A minibinder against a cupin type-2 domain-containing protein

The binder covered an exposed strand of the target, a cupin type-2 domain-containing protein from the Terrabacteria group, together with the neighbouring loops. This surface offered backbone hydrogen bonds, a small hydrophobic patch and a rim of charged side chains. Every structure and binding effect described here was computed rather than measured.

Target sequence: MDFLRNLPTQQPQQLTQLIQIQPGRVVSMAMSRQEHCQMTLLAFGDGESISEECYFGDTLYYILEGALDVSAGEDSYCLQTGDCLAVPAHTPHAVVAPDGCKLLQITLS

Starting binder: MTYLYEVYRESGEKILDLEVLDRGNSSPEELAEEAFSYLPVDGDRYVIVRVFRLDEDGNIVEKLLETELPLIN

The predicted pose of the binder on its target:
Amino acid sequence: MDFLRNLPTQQPQQLTQLIQIQPGRVVSMAMSRQEHCQMTLLAFGDGESISEECYFGDTLYYILEGALDVSAGEDSYCLQTGDCLAVPAHTPHAVVAPDGCKLLQITLS
Amino acid sequence: MTYLYEVYRESGEKILDLEVLDRGNSSPEELAEEAFSYLPVDGDRYVIVRVFRLDEDGNIVEKLLETELPLIN
Repeated sequence: MDFLRNLPTQQPQQLTQLIQIQPGRVVSMAMSRQEHCQMTLLAFGDGESISEECYFGDTLYYILEGALDVSAGEDSYCLQTGDCLAVPAHTPHAVVAPDGCKLLQITLS
Repeated sequence: MTYLYEVYRESGEKILDLEVLDRGNSSPEELAEEAFSYLPVDGDRYVIVRVFRLDEDGNIVEKLLETELPLIN
């Protein structure tokens, strides 16, 4: 109740159906916002991006639909549907969805 | 610019919120129609949509819109 938000209760859901890609935009829906745990559902329009971020916690990206390019320093990763990537705390990284993407982001600290 | 969208039933119950990062001109009305007109809200004929602009810290700095959005069923 108090730890999850924006989710129907006691109803099986497909996460990809809870958020829609909006052209030219990045849509963010918080599933949880706790001191030590952030869970966010994100939908990226084609070519949309989030500029370099640096979180105080470890972050997991799980790709639900489409693909995501992640850059962290000199490293880069191409994530496809079903892939995940763990980014350690205090690691600056940026993300781009060239052809759109829906993903689950979890940050634990 | 980041915008907060809140969606309410006719009863006043908030059923959804989400944040939208938009780098260009945006039409809050068009986004709301596309995103929320098909919500499966049993018995309601419309939802109430409120749109706010957020600062970099996530604080509400401006209310841009409050409107009744007819549901399409």

Initially, the binder's second strand paired with the target's, Glu19 and Leu21 making backbone hydrogen bonds to target Ser28 and Val26. Binder Leu18 rested on target Val27 and Met29, while binder Asp17, Asp22 and Arg23 formed salt bridges with target Arg5, Arg25 and Glu48, respectively. Each step modified the best design so far, called the parent. Residues below belong to the binder unless marked as the target's.

1. Per the model, E19I+E30D+P40K probably boosted affinity. Ile19 kept the backbone bond to target Ser28 but gave up a salt bridge to target Arg33. Asp30, in the first helix, grazed target Arg25, and Lys40 made no lasting contact. Isoleucine suits strands, but no substitution could be credited separately. This variant became the parent.

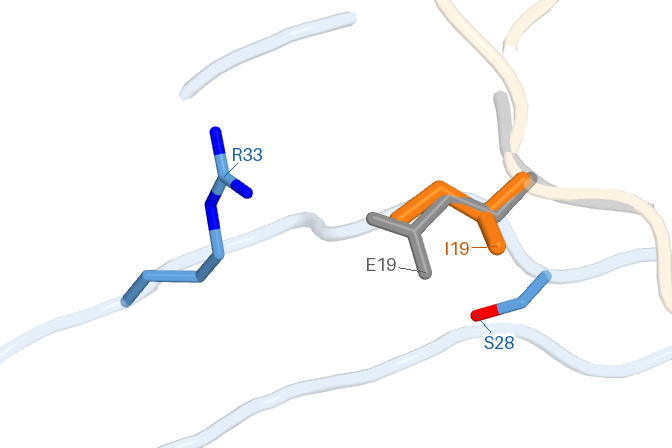
E19I beside target Ser28 and Arg33, with the old side chain gray, the new one orange and target residues blue. Dashes in these pictures mark polar contacts in a single prediction; some don't hold up in repeat predictions, and the text doesn't count them.

2. For L21R+S27L+A35F, predicted binding deteriorated. Arg21 reached target Glu48 and Ser49, and Phe35 packed against target Gln22 and Val27, but Arg23 lost its hydrogen bonds to target Ser49. The two arginines may have competed for one site.

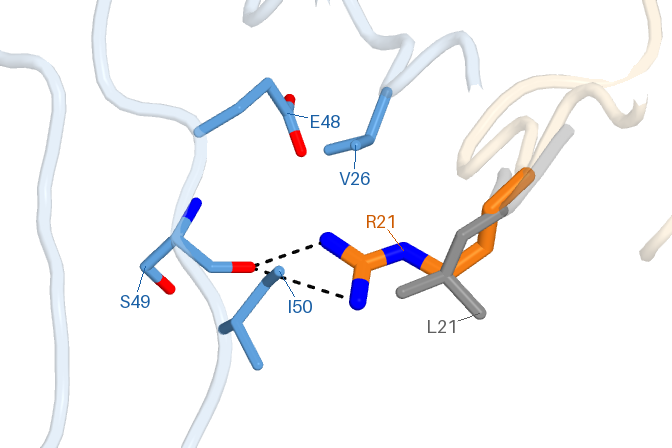
L21R with target Val26, Glu48, Ser49 and Ile50.

3. The L18E+L21N+D30W variant was a weaker predicted binder than the parent. It adopted a different pose, with Glu18 pairing with target Arg33 and Asn21 leaving target Val26 for target Asn6. A carboxylate was probably unwelcome on the hydrophobic patch that Leu18 had covered.

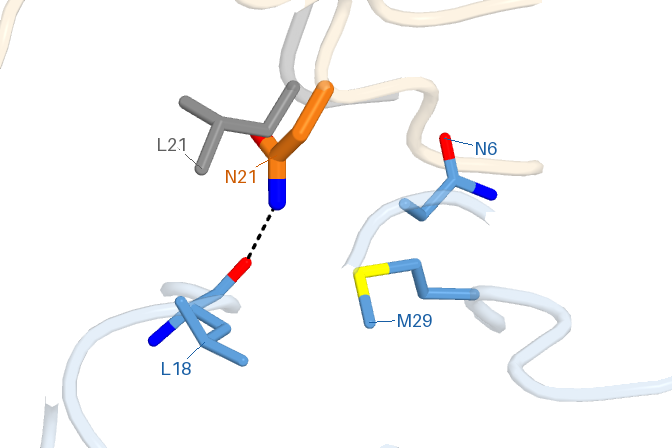
L21N with target Asn6, Leu18 and Met29, the old binder laid onto the new pose.

4. Introducing L16Y+D17I+D22P+F36Y gave far looser predicted binding. No reliable pose emerged. Both aspartates that had paired with target Arg5 and Arg25 were gone, and proline may also have distorted the binding strand.

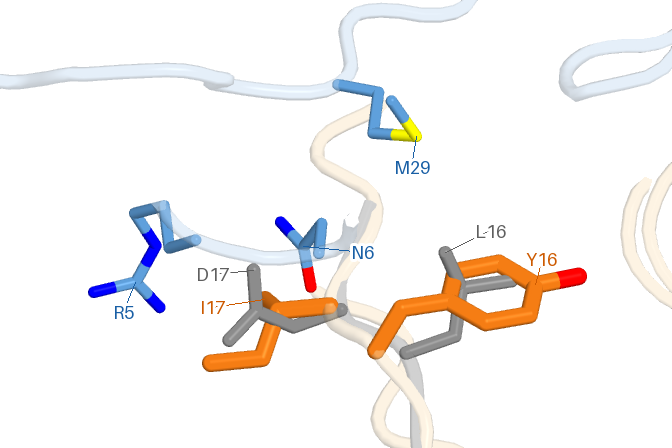
D17I and L16Y near target Arg5, Asn6 and Met29, laid onto the parent's pose.

5. Per the model, I19Y+F36T+Y38A probably lowered affinity sharply. Tyr19 preserved the backbone bond, and position 36 stayed out of contact. On the helix, Tyr38 had lain against target Leu18 and Gln20, whereas alanine only skimmed the surface, a plausible source of the loss.

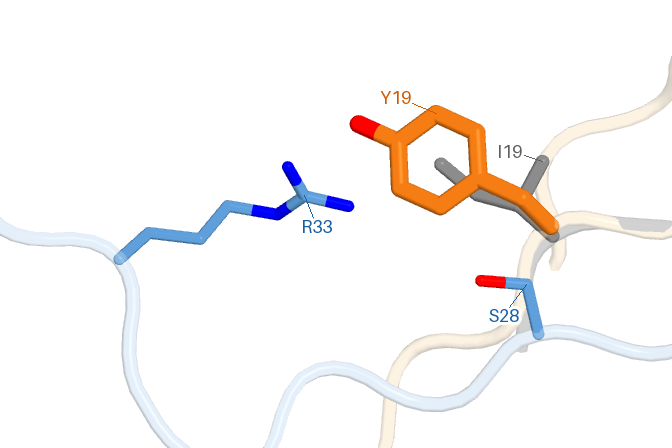
I19Y beside target Ser28 and Arg33.

6. For V20K+D22Q+R23T, predicted binding deteriorated greatly, and the binder could not be placed with confidence. Val20 and Asp22 had both contacted target Arg25, so adding a positive charge while removing a negative one probably disfavoured that region. The arginine that had bonded to target Ser49 was also removed.

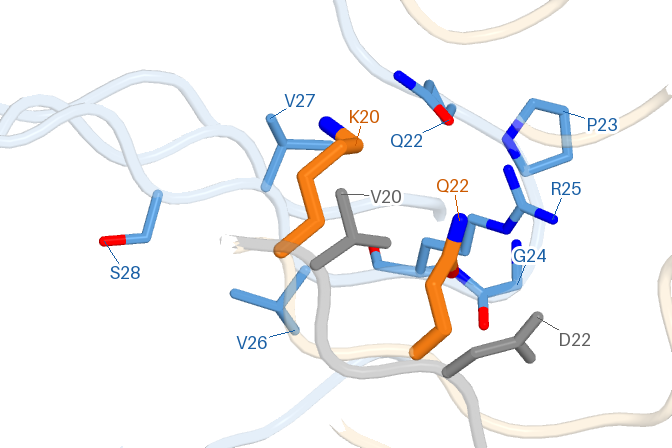
V20K and D22Q along target Gln22 through Ser28, laid onto the parent's pose.

7. The G24K+L31I+E34D variant was a stronger predicted binder than the parent and replaced it. Target Arg25 gained packing from Ile31, a salt bridge from Asp34 and a hydrogen bond from the unchanged Ser26. In the loop, Lys24 settled against target Gly24. Together these contacts apparently outweighed the lysine's proximity to the like charge of target Arg25.

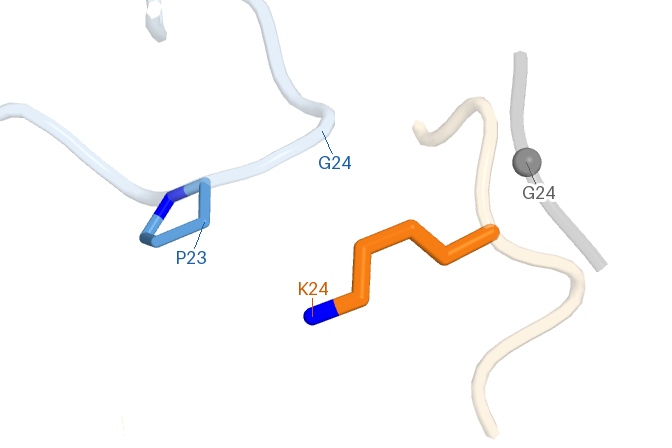
G24K beside target Pro23 and Gly24.

8. Introducing L18M+L21W+R23T gave much looser predicted binding, with no dependable pose. Threonine was presumably too short to replace Arg23 at target Glu48 and Ser49, and tryptophan may have crowded target Val26, where Leu21 had fitted.

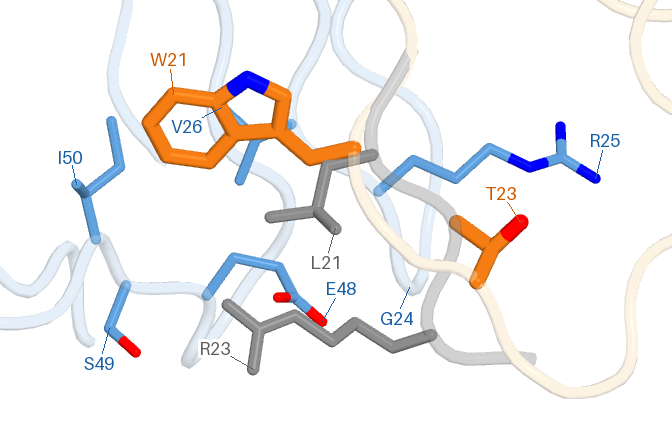
L21W and R23T near target Val26, Glu48 and Ser49, laid onto the parent's pose.

9. Per the model, K24V+S26E+D34L probably reduced affinity substantially. Val24 still touched target Gly24, and Glu26 formed a salt bridge with target Arg25 as Leu34 lost one. A charge on the loop may have been a poor replacement for one on the helix.

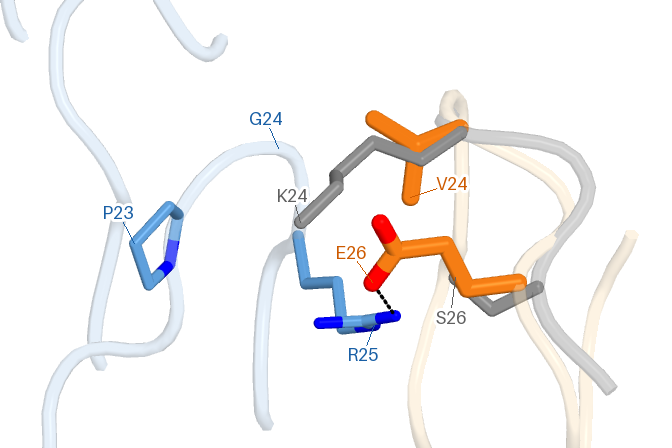
K24V and S26E with target Pro23, Gly24 and Arg25.

10. For V20L+L21Y+R23E, predicted binding fell steeply, leaving the pose uncertain. Glu23 put a negative charge where arginine had paired with target Glu48, suggesting repulsion. The larger side chains at positions 20 and 21 may also have hindered strand pairing.

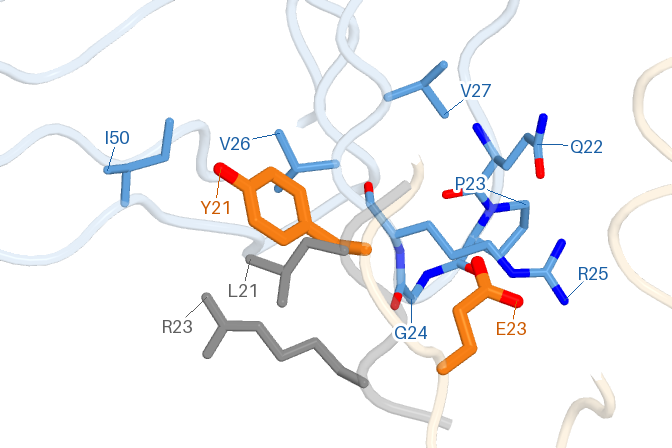
L21Y and R23E near target Gln22 through Val27 and Ile50, laid onto the parent's pose.

11. The L18M+F36A+S37R+G58E variant was predicted to bind more strongly and became the parent. Met18 retained target Val27 and Met29 and also reached target Ile19, plausibly because its chain is longer and more flexible. Tyr38 gained packing against target Gln20 and Gln22, although Ile31 eased away from target Arg25. Ala36 and Arg37 made no persistent contact, and Glu58 only brushed target Arg33.

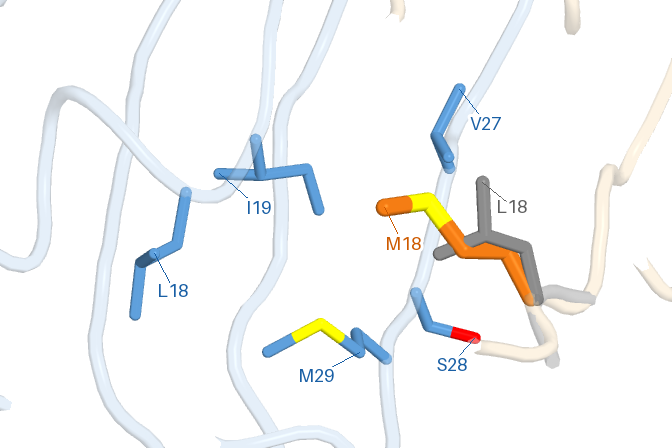
L18M among target Leu18, Ile19, Val27 and Met29.

12. Introducing K24G+D30E+I31V+T67S gave far looser modelled binding. Lys24 had packed against target Pro23 and hydrogen-bonded to its backbone; glycine did neither and may have slackened the loop. The other three positions had little or no contact before or after.

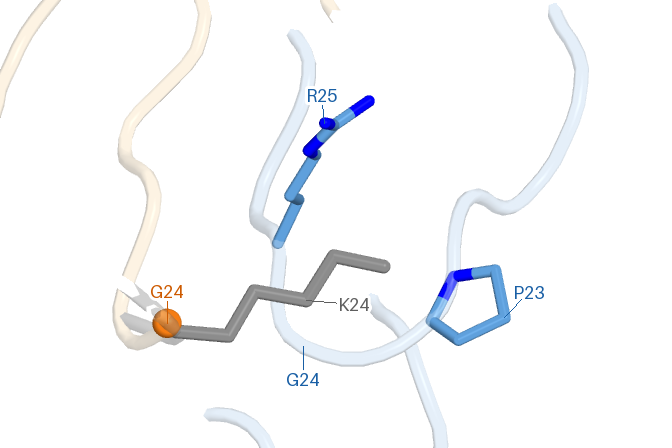
K24G beside target Pro23, Gly24 and Arg25.

13. Per the model, L16F+I31Y+Y38N probably lowered affinity greatly. Phe16 maintained contact with target Asn6, and Tyr31 leaned on target Arg25. However, Asn38 no longer reached target Gln20 or Gln22, and Met18 lost target Ile19, again suggesting a role for the ring at position 38.

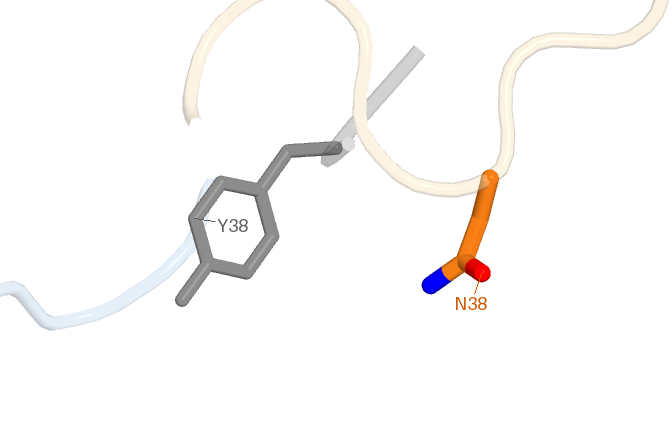
Y38N with the old binder laid onto the new pose and no target residue near enough to draw.

14. For M18L+I19Y+Y38A, predicted binding deteriorated severely. Leu18 fell short of target Ile19, and Ala38 kept target Gln20 but lost target Gln22. Tyr19 added packing and a hydrogen bond to target Arg33 without rescuing the design. As in step 5, the effects of I19Y and Y38A could not be separated.

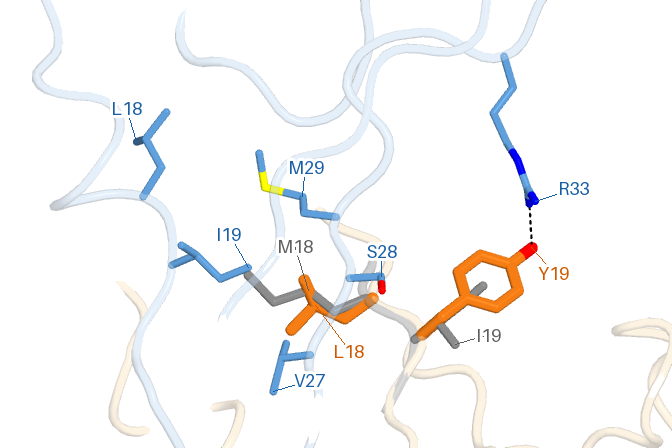
M18L and I19Y with target Ile19, Val27, Ser28, Met29 and Arg33.

15. The L16F+I19E+L21I variant was about equal to the parent in predicted binding, and the parent was retained. All three strand positions kept their contacts, and Glu19 did not recover its original salt bridge. Tyr38 lost its packing against target Gln20 and Gln22, so those contacts alone could not explain the earlier losses.

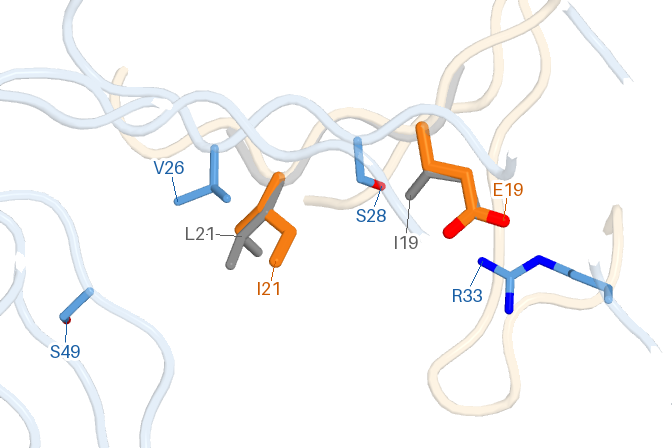
L21I and I19E with target Val26, Ser28, Arg33 and Ser49.

16. Introducing R23H+K24F+I31W gave much looser computed binding. His23 hydrogen-bonded to target Glu48 but lacked the salt bridge and the bond to target Ser49, while Phe24 lost target Pro23. New contacts from Trp31 to target Gln22, Arg25 and Val27 apparently did not compensate.

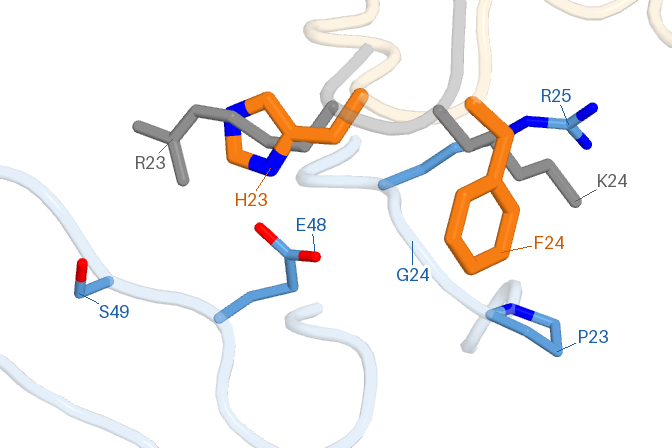
R23H and K24F with target Pro23, Gly24, Arg25, Glu48 and Ser49.

17. Per the model, L21I+S26Y+Y38M probably cut affinity sharply. Tyr26 traded a hydrogen bond to target Arg25 for packing, and Lys24 lost its bond to target Pro23. Met38 touched target Ile19 and Gln20 but not target Gln22. Ile21 kept only its backbone bond, yet had been tolerated in step 15, making the other substitutions likelier causes.

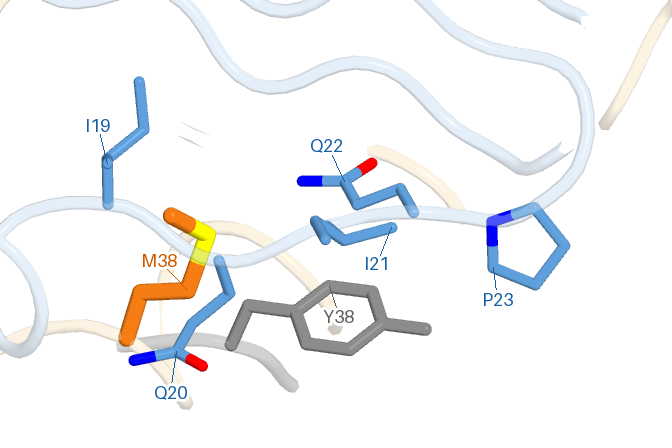
Y38M beside target Ile19 through Pro23.

The best design came from step 11 and carried the substitutions of steps 1, 7 and 11. Its predicted binding was far better than that of the starting binder, and its interface was modelled with confidence.

Final binder: MTYLYEVYRESGEKILDMIVLDRKNSSPEDIAEDAARYLKVDGDRYVIVRVFRLDEDENIVEKLLETELPLIN

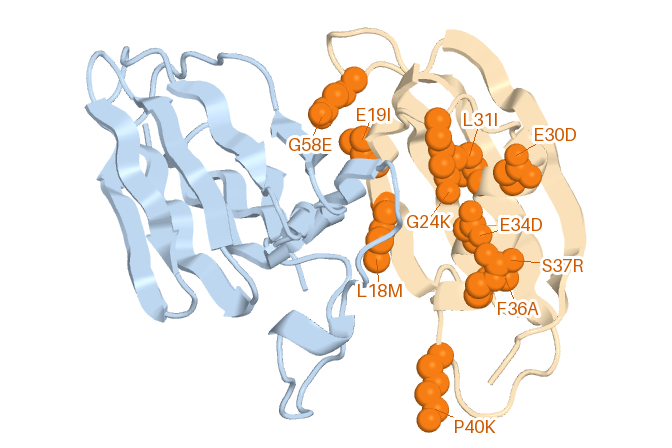
The final complex, with the target pale blue, the binder pale orange and side chains that differ from the start as orange spheres.

The predictions favoured a binder strand paired with target Val26 and Ser28 through the backbone of positions 21 and 19, where some side-chain variation was tolerated. Around it they favoured hydrophobic Met18 on target Ile19, Val27 and Met29, Asp17 opposite target Arg5, and Arg23 reaching target Glu48 and Ser49. Target Arg25 was best surrounded by compact Val20, acidic Asp22 and Asp34, and small, polar Ser26. Lys24 at target Pro23 and aromatic Tyr38 at target Gln20 and Gln22 completed the interface. Because substitutions always came in groups, these preferences remained inferences. The predictions disfavoured variants that put charge at position 18 or 20, removed the interface aspartates, or replaced Arg23, Lys24 or Tyr38, even when bulkier residues added contacts elsewhere.